User: The target is the ribosomal silencing factor RsfS: MNLKQQLAAVTDIIEELKGEDIVTLKVLDQSADIEAIVIATGRSTQHTRGIANNVKIEAKRLGMKVVGIEGTETGHWILVDLAEVVVHVMSAKTREFYKLEKLWTGADEAEDSAPIKDNNA

The starting nanobody is: EVQLVESGGGLVQPGGSLTLSCAASGFGVVILAMAWYRQAPGKKRELVAGIDYGGSIEYMDSVKGRFTISRDNAKNSVYLQMNSLRAEDTAVYYCATLTLGYSDVRVVWGQGTLVTVSS

This is the structural model for those sequences.
């Protein structure tokens, strides 16, 4: 399965589960491991888990490499590692937070922005 | 790792124009949003203009109608066209990006480019 076919399959899986605001972005200066990132939004932590788990299951059935899944415990931000493609499924709250709080408003409050305790878990 | 390189700053007379450029380079990340900030001596750094991956744009009020932000995704670059420049636009202009790596969201800052508006 080439990259184009992988991205189409992942997008179709997410759409079938009513995932929202699906975006595919090419990685800067493609590494040997990762070529694209797909971002999608779930309406709740349960919906986010449902999307991510189904991506994992269906990708494996289609013969894609499944390296792992992270973040299912909280359901706010789940990563599904498909080797060449990494899928990020986020709650709407988490997605808005990073867009608005990190970049648009961060300069007005820059010195009070606390580092996140967990830089990968 | 991501690096940002700003260019296009310089000395210009009031009413003049400049175009700032910011090019992102690195590996293993995508760029979710890009913005220009500025900092005049003794003042806080302030957002000038921002643009996200979907084309949503923000401007500070004092630059609306004079400044235009644009993005070239193929070159991973953002531009700030500055027209009708005023003395109060004098500042160091910084490019900032919101990046997503494997599992990290980060804000990356450039080194800045000086814009001086003086007769």

All structures and outcomes here are computed predictions, with nothing measured in an experiment. What do S56T and Y102R do to the binder?

Advisor: The modelled interface improves greatly. In CDR3, Y102 hydrogen-bonds to target D81. Arginine makes that a salt bridge and adds a hydrogen bond to the target's A83 backbone, leaving L79 but keeping I34, V86 and H88. In CDR2, position 56 only trades a glancing contact with target K99 for one with L100. Elsewhere, binder G26 gains a backbone hydrogen bond to target D29, while binder D52 loses its salt bridge to target K99. The new charge pair plausibly helps, but neither mutation is tested alone. Both carry forward into the parent, the best design so far.

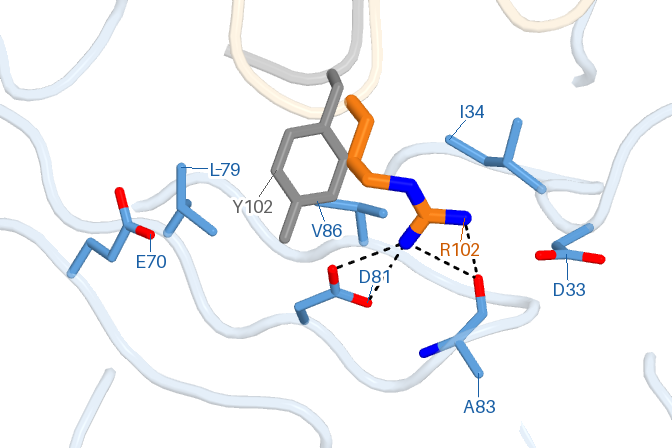
Y102R near target I34, D81, A83 and V86, with the old side chain gray, the new one orange and target residues blue. These views use one predicted model apiece and draw its polar contacts as dashes; the discussion ignores those that don't recur across predictions.

User: What about G50R in CDR2?

Advisor: This design is less likely to bind, by the model. Glycine just grazes target L100, whereas arginine lies against target W104 and the binder shifts. Framework L47 loses W104, and framework Y37 loses its hydrogen bond to the target's L103 backbone. The added bulk seems to disturb the existing fit, so G50 stays.

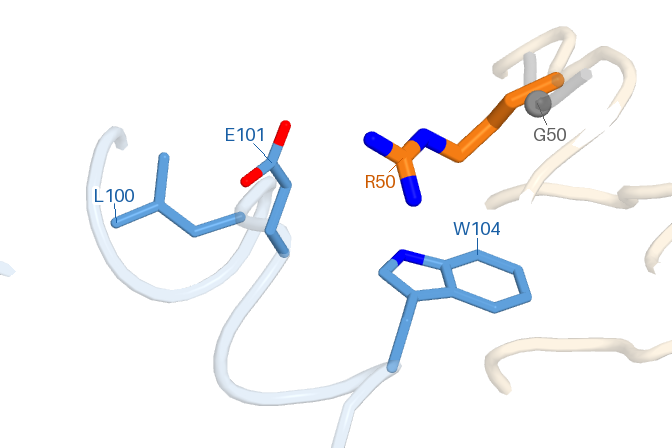
G50R with target L100, E101 and W104.

User: How does T97Y in CDR3 fare?

Advisor: The modelled interface deteriorates. Threonine brushes target L103, but tyrosine finds no stable partner. Binder D52, E58 and L98 also lose contact with target K99, W104 and Y98, respectively, suggesting that the ring unsettles the surrounding surface. The parent keeps T97.

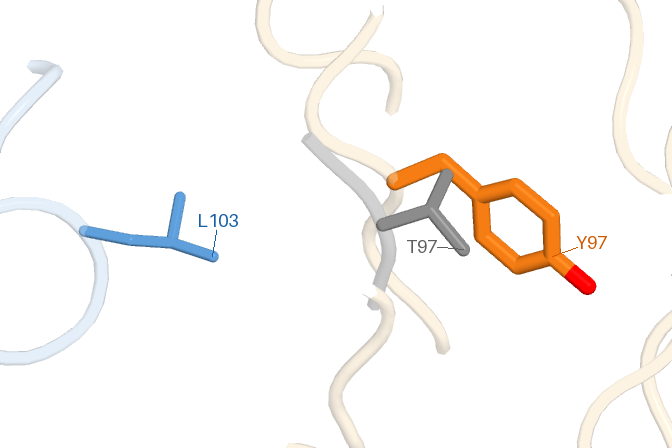
T97Y beside target L103.

User: And F27H in CDR1?

Advisor: By the model, binding becomes less likely. Phenylalanine rests against target D29 and S31, while histidine meets D29 and A32. Farther away, CDR3 loses contacts with target L103, K117 and D118. The small local change does not clearly explain the result, and the mutation is dropped.

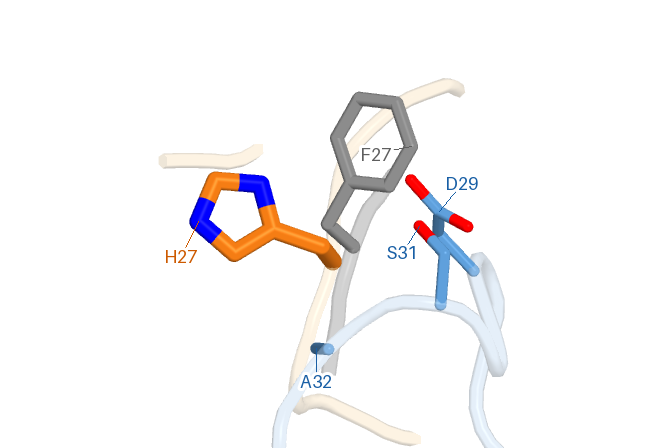
F27H with target D29, S31 and A32.

User: What happens with R106G in CDR3?

Advisor: It makes the modelled interface deteriorate. Arginine touches N119 in the target's tail, and glycine holds no lasting contact. Neighbouring binder D104 and V105 also let go of target K117 and D118. Although framework W109 gains target A107, glycine may leave the loop too flexible. R106 stays.

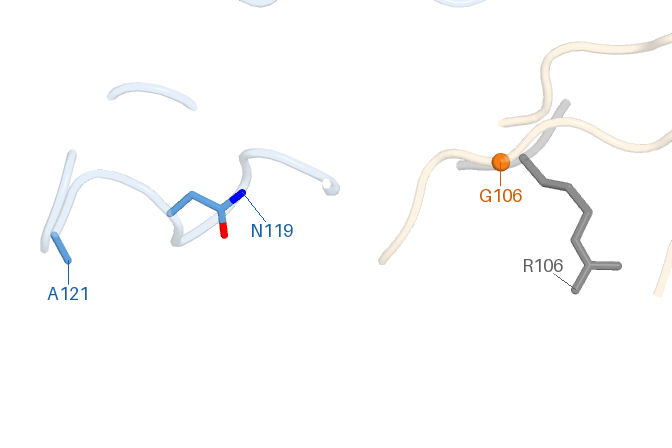
R106G near target N119 and A121.

User: Suppose A33E in CDR1 is paired with D104K in CDR3?

Advisor: That design is much less likely to bind, by the model. Alanine sits lightly by target K99, L100 and L103, and glutamate presses against all three, perhaps at the cost of placing a charge beside leucines. Binder D104 contacts target K117, whereas lysine has no steady partner, possibly through charge repulsion. Either mutation could be responsible, and neither is kept.

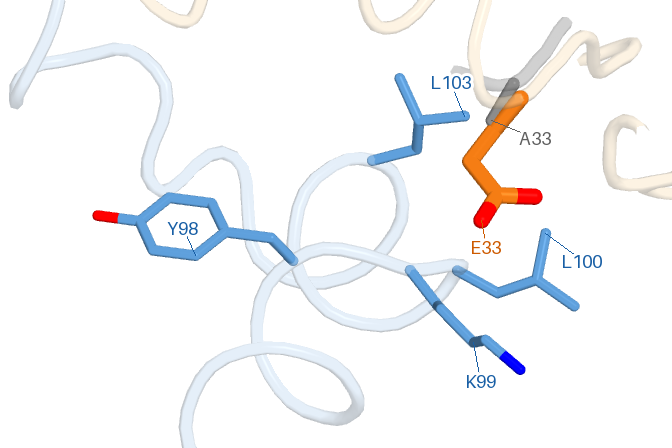
A33E among target Y98, K99, L100 and L103.

User: What does G28A do in CDR1?

Advisor: The modelled interface deteriorates sharply. Glycine shares a backbone hydrogen bond with target D29. Alanine loses it and only skims target V27, A32 and I34. The binder shifts, and its G26 also loses a bond to D29. This loop probably needs glycine's small size or backbone freedom to line up with the target, so G28 remains.

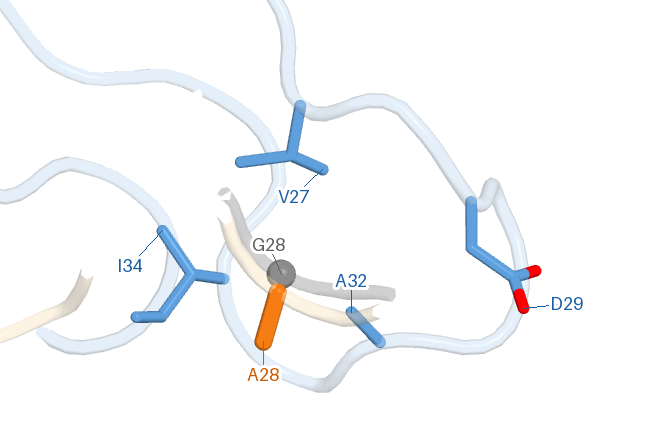
G28A with target V27, D29, A32 and I34.

User: And G28R together with A96G in CDR3?

Advisor: Binding is far less likely, by the model. Arginine forms a salt bridge with target D33 but gives up the backbone bond to D29. Position 96 loses its faint contact with target L103. The effects cannot be separated, though both replacements of binder G28 break the same bond, which supports a need for glycine. The parent is unchanged.

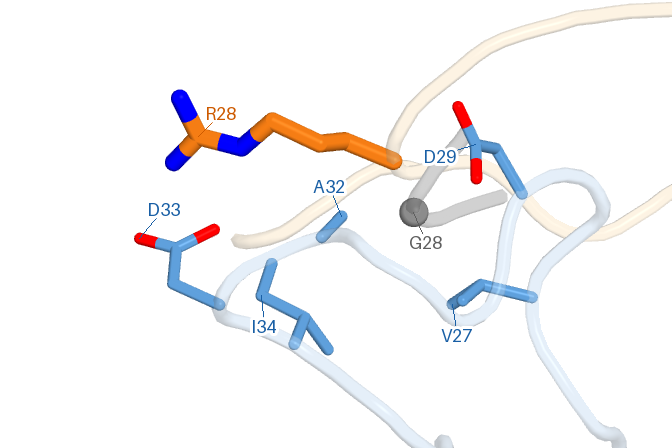
G28R near target D29, D33 and I34.

User: What comes of V30F in CDR1 with Y53A in CDR2?

Advisor: The design is much less likely to bind, by the model, which cannot place it reliably on the target. In the parent, V30 nestles among target L25, V27 and I37, while Y53 lies against target V23 and L25 and hydrogen-bonds to R95. Phenylalanine may crowd one site while alanine empties the other, but there are no dependable new contacts to confirm this. Both are discarded.

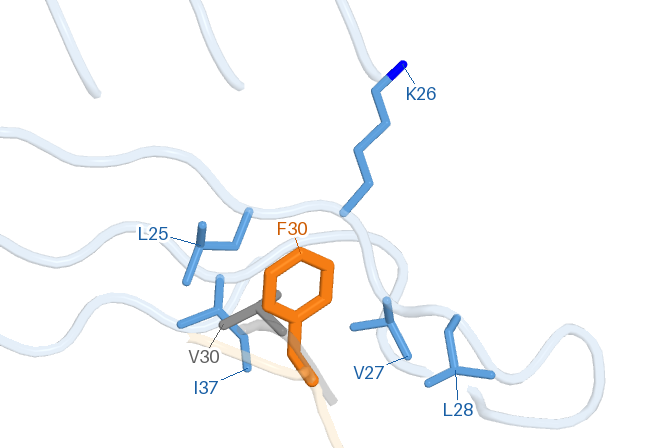
V30F with target L25, V27 and I37.

User: How about E58K in CDR2?

Advisor: The modelled interface improves. Like glutamate, lysine contacts target L100 and W104. Binder A33 now settles against target L100 too, while CDR3 loses target K117 and D118. Lysine's longer hydrocarbon stretch may suit this hydrophobic patch, although such similar contacts leave the cause uncertain. This design becomes the parent, carrying S56T, E58K and Y102R.

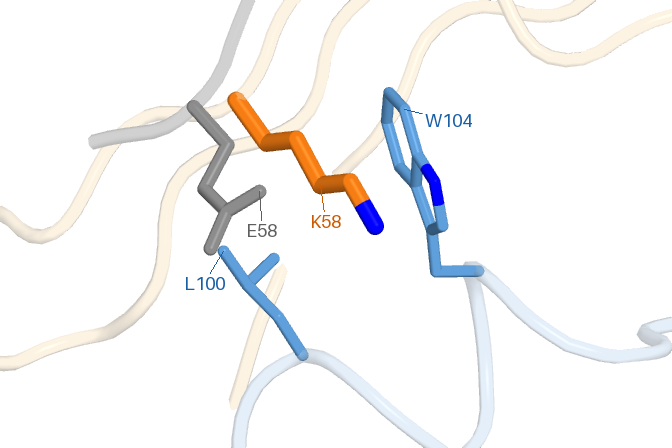
E58K beside target L100 and W104.

User: What do S103P and D104E do in CDR3?

Advisor: The design is about as likely to bind as the parent, by the model. Serine and proline both graze target L79, and aspartate and glutamate both graze target I116. Binder L98 gains target K99, while binder L100 loses target I39. These peripheral positions apparently tolerate the pair, but it is not carried forward.

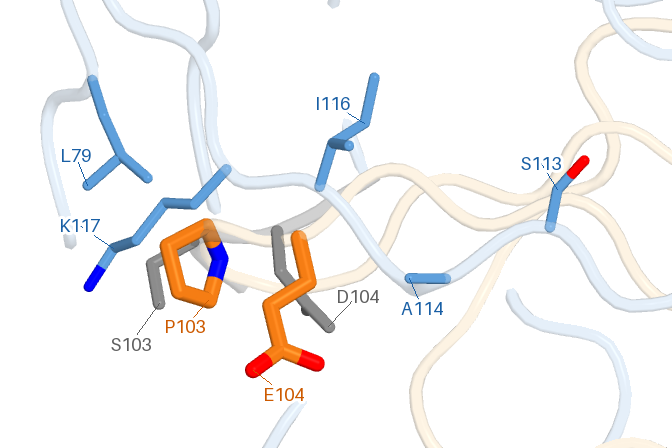
S103P and D104E with target L79, S113, A114 and I116.

User: And V105P, in the same loop?

Advisor: Here the modelled interface deteriorates. Proline keeps valine's contacts with target W77 and Y98 but loses the backbone hydrogen bond to target A114. Proline has no amide hydrogen and restricts the backbone, either of which could explain that. Binder L100 and R102 also lose target I37 and V86, respectively. V105 is retained.

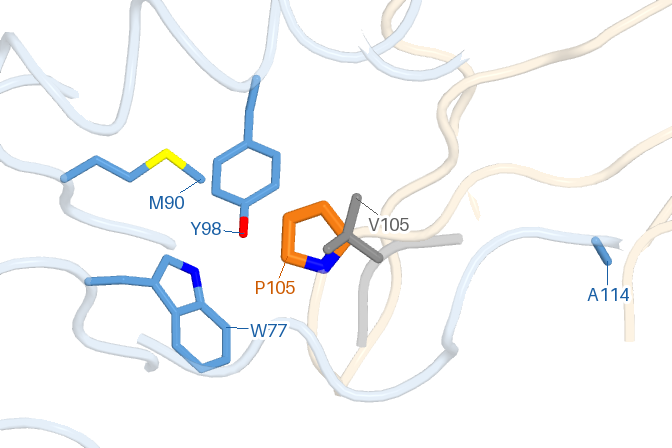
V105P near target W77, Y98 and A114.

User: What is the effect of D52L in CDR2?

Advisor: By the model, it leaves the nanobody far less likely to bind. Aspartate sits against target K99, and leucine touches both K99 and W104. However, binder Y53 loses K99, and binder R102 loses its backbone hydrogen bond to target H88. A small acidic residue probably suits the neighbouring lysine better, even without a salt bridge in this parent. D52 stays.

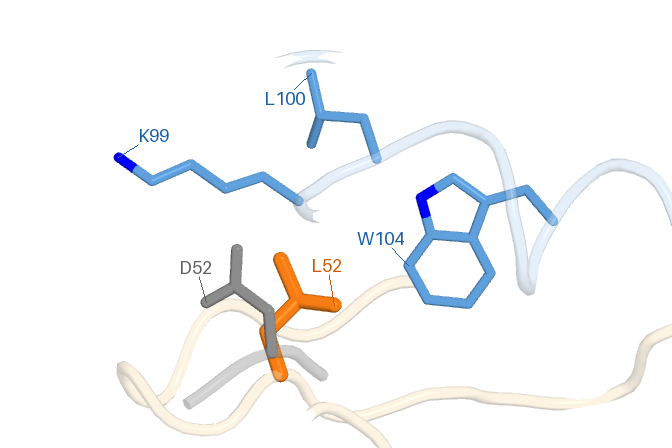
D52L with target K99, L100 and W104.

User: What if CDR3 takes both L100F and V107Y?

Advisor: The modelled interface deteriorates markedly. Binder L100 fits among target I37, I39, W77 and H88. Phenylalanine reaches target M90 but loses I37 and W77. At position 107, tyrosine keeps valine's partners, target K102 and L103. A flat ring may fit the leucine's site poorly, though the pairing prevents assigning blame. Neither is adopted.

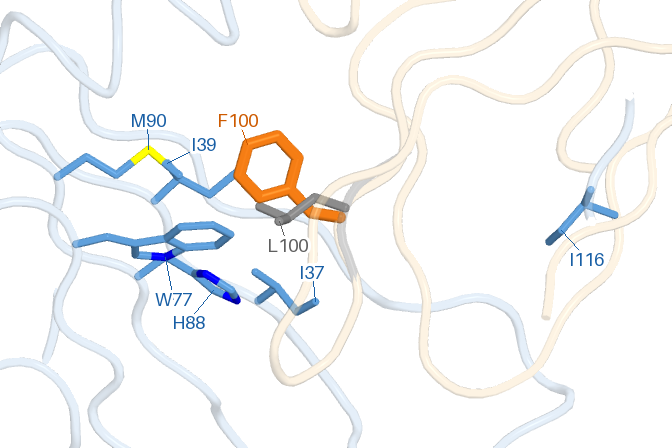
Binder L100F among target I37, I39, W77, H88 and M90.

User: How does Y53W in CDR2 fare with T97L in CDR3?

Advisor: This pair is less likely to bind, by the model. Tryptophan still meets target V23 and L25 but loses K99 and the hydrogen bond to R95. Leucine at 97, like threonine, only brushes target L103. The missing tyrosine hydroxyl is a plausible cause, though it is not isolated. The parent stands.

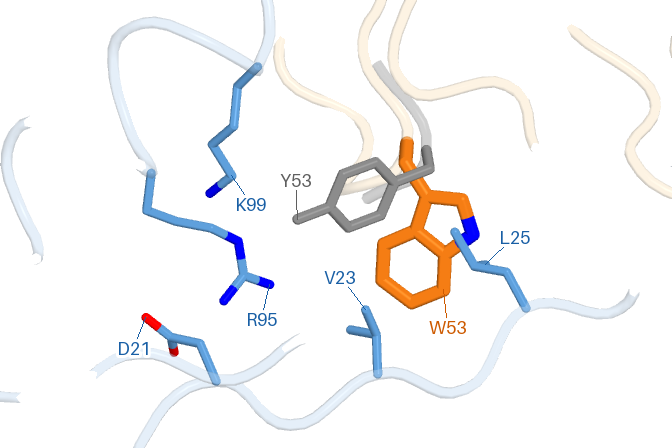
Y53W with target V23, L25, R95 and K99.

User: What does F27H do on the parent that carries K58?

Advisor: The modelled interface holds roughly level. Histidine keeps target D29 and loses S31, while binder G26 loses a hydrogen bond to D29. The same CDR1 mutation is unfavourable on the earlier parent, so its cost may depend on context. It helps in neither case, and F27 stays.

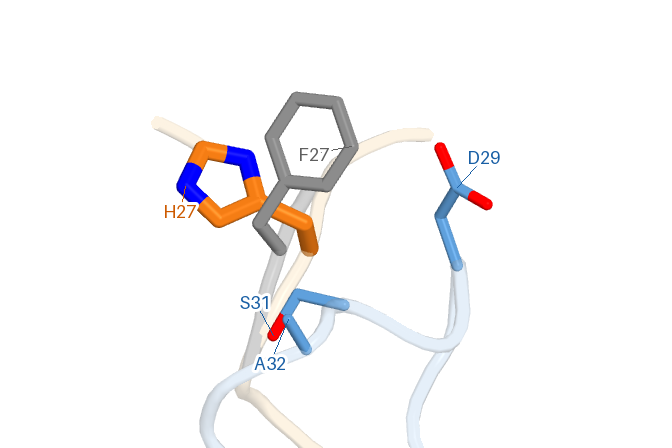
F27H beside target D29, S31 and A32.

User: And K58Y in CDR2?

Advisor: The nanobody becomes less likely to bind, by the model. Lysine lies along target L100 and W104, but tyrosine holds neither, and binder A33 loses target L100 as well. Since glutamate also reaches both residues, a flexible chain seems to fit here better than a rigid ring. K58 is kept.

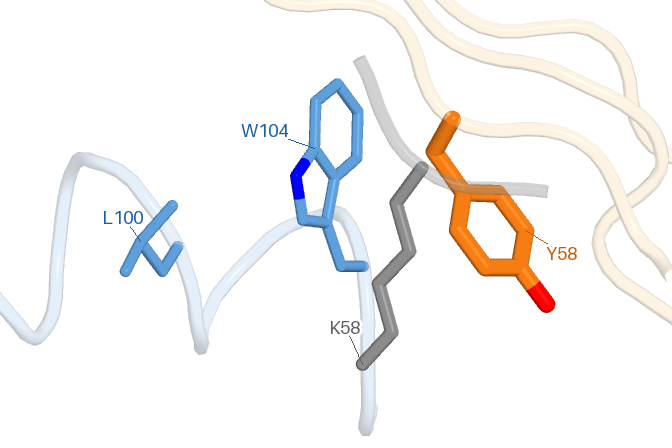
K58Y near target L100 and W104.

User: What about Y53W combined with S103M in CDR3?

Advisor: There is a large deterioration in the modelled interface. Tryptophan again keeps target V23 and L25 while losing R95 and K99. Methionine makes fuller contact with target L79 than serine does, but adjacent binder R102 loses its backbone bond to target H88. Both Y53W designs fall behind, which hints at a preference for tyrosine, although each has a second mutation. Neither change is retained.

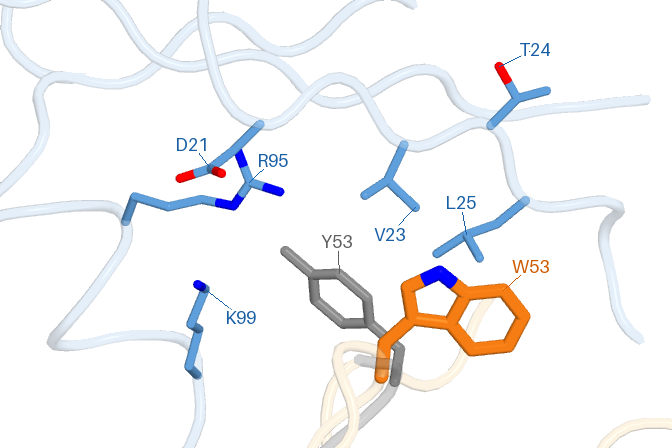
Y53W among target V23, T24, L25, R95 and K99.

User: And K58Y with D104Y in CDR3?

Advisor: By the model, this design is much less likely to bind. Y58 loses target W104 and only skims L100. Binder D104 lightly touches the target's tail, whereas Y104 lies against target W77 and hydrogen-bonds to its backbone. Meanwhile, binder G26 and Y37 lose hydrogen bonds to target D29 and L103. The drop exceeds that of K58Y alone, suggesting that D104Y adds a cost here despite its new contacts. Both are dropped.

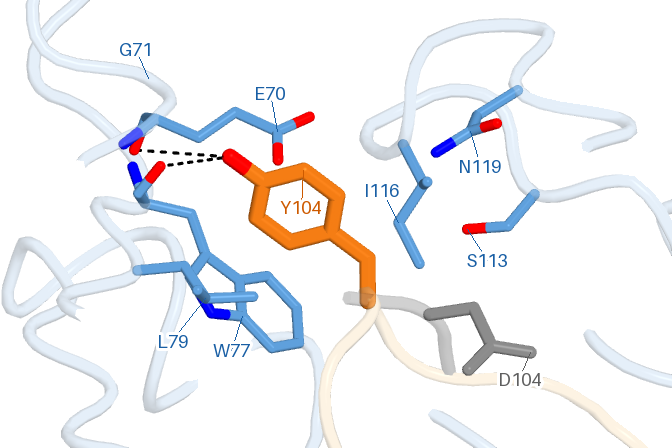
D104Y with target W77, L79, S113 and I116.

User: Which design ranks highest overall?

Advisor: The one carrying S56T, E58K and Y102R: EVQLVESGGGLVQPGGSLTLSCAASGFGVVILAMAWYRQAPGKKRELVAGIDYGGTIKYMDSVKGRFTISRDNAKNSVYLQMNSLRAEDTAVYYCATLTLGRSDVRVVWGQGTLVTVSS

By the model, it is far more likely to bind than the starting nanobody, and its interface is predicted with moderate confidence.

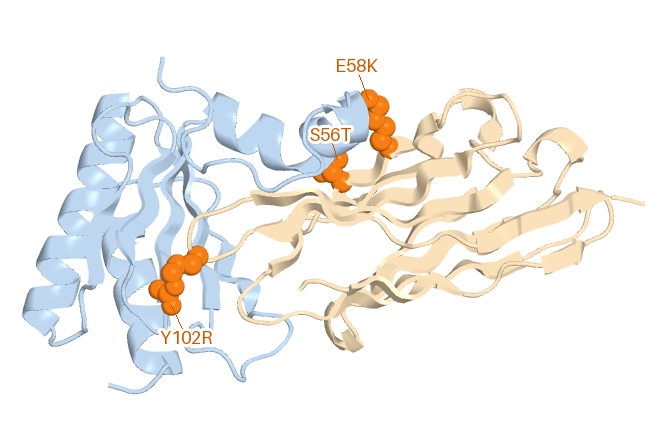
The whole final complex, with the target pale blue, the binder pale orange and side chains that differ from the start as orange spheres.

User: What does this target want from a binder?

Advisor: In CDR1, the predictions favour glycine at 28, in a stretch whose backbone pairs with target L28 and D29, and a compact hydrophobic residue at 30 against target L25, V27 and I37. In CDR2, they favour glycine at 50, aspartate at 52 beside target K99, tyrosine at 53 reaching target R95, and lysine at 58 along target L100 and W104. Framework Y37 and L47 help cover that helical region.

In CDR3, they favour leucine at 100 among target I37, I39 and W77, arginine at 102 facing target D81, and valine at 105 with its backbone free to hydrogen-bond. The preferences at binder positions 30, 53, 100 and 102 are less certain because they rest on paired mutations.

The predictions argue against bulk at binder positions 50 and 97, leucine at 52, tyrosine at 58, proline at 105 and glycine at 106. Larger side chains often gain a contact while hydrogen bonds disappear elsewhere, so the favoured designs preserve the backbone-mediated bonds to target D29, H88 and L103.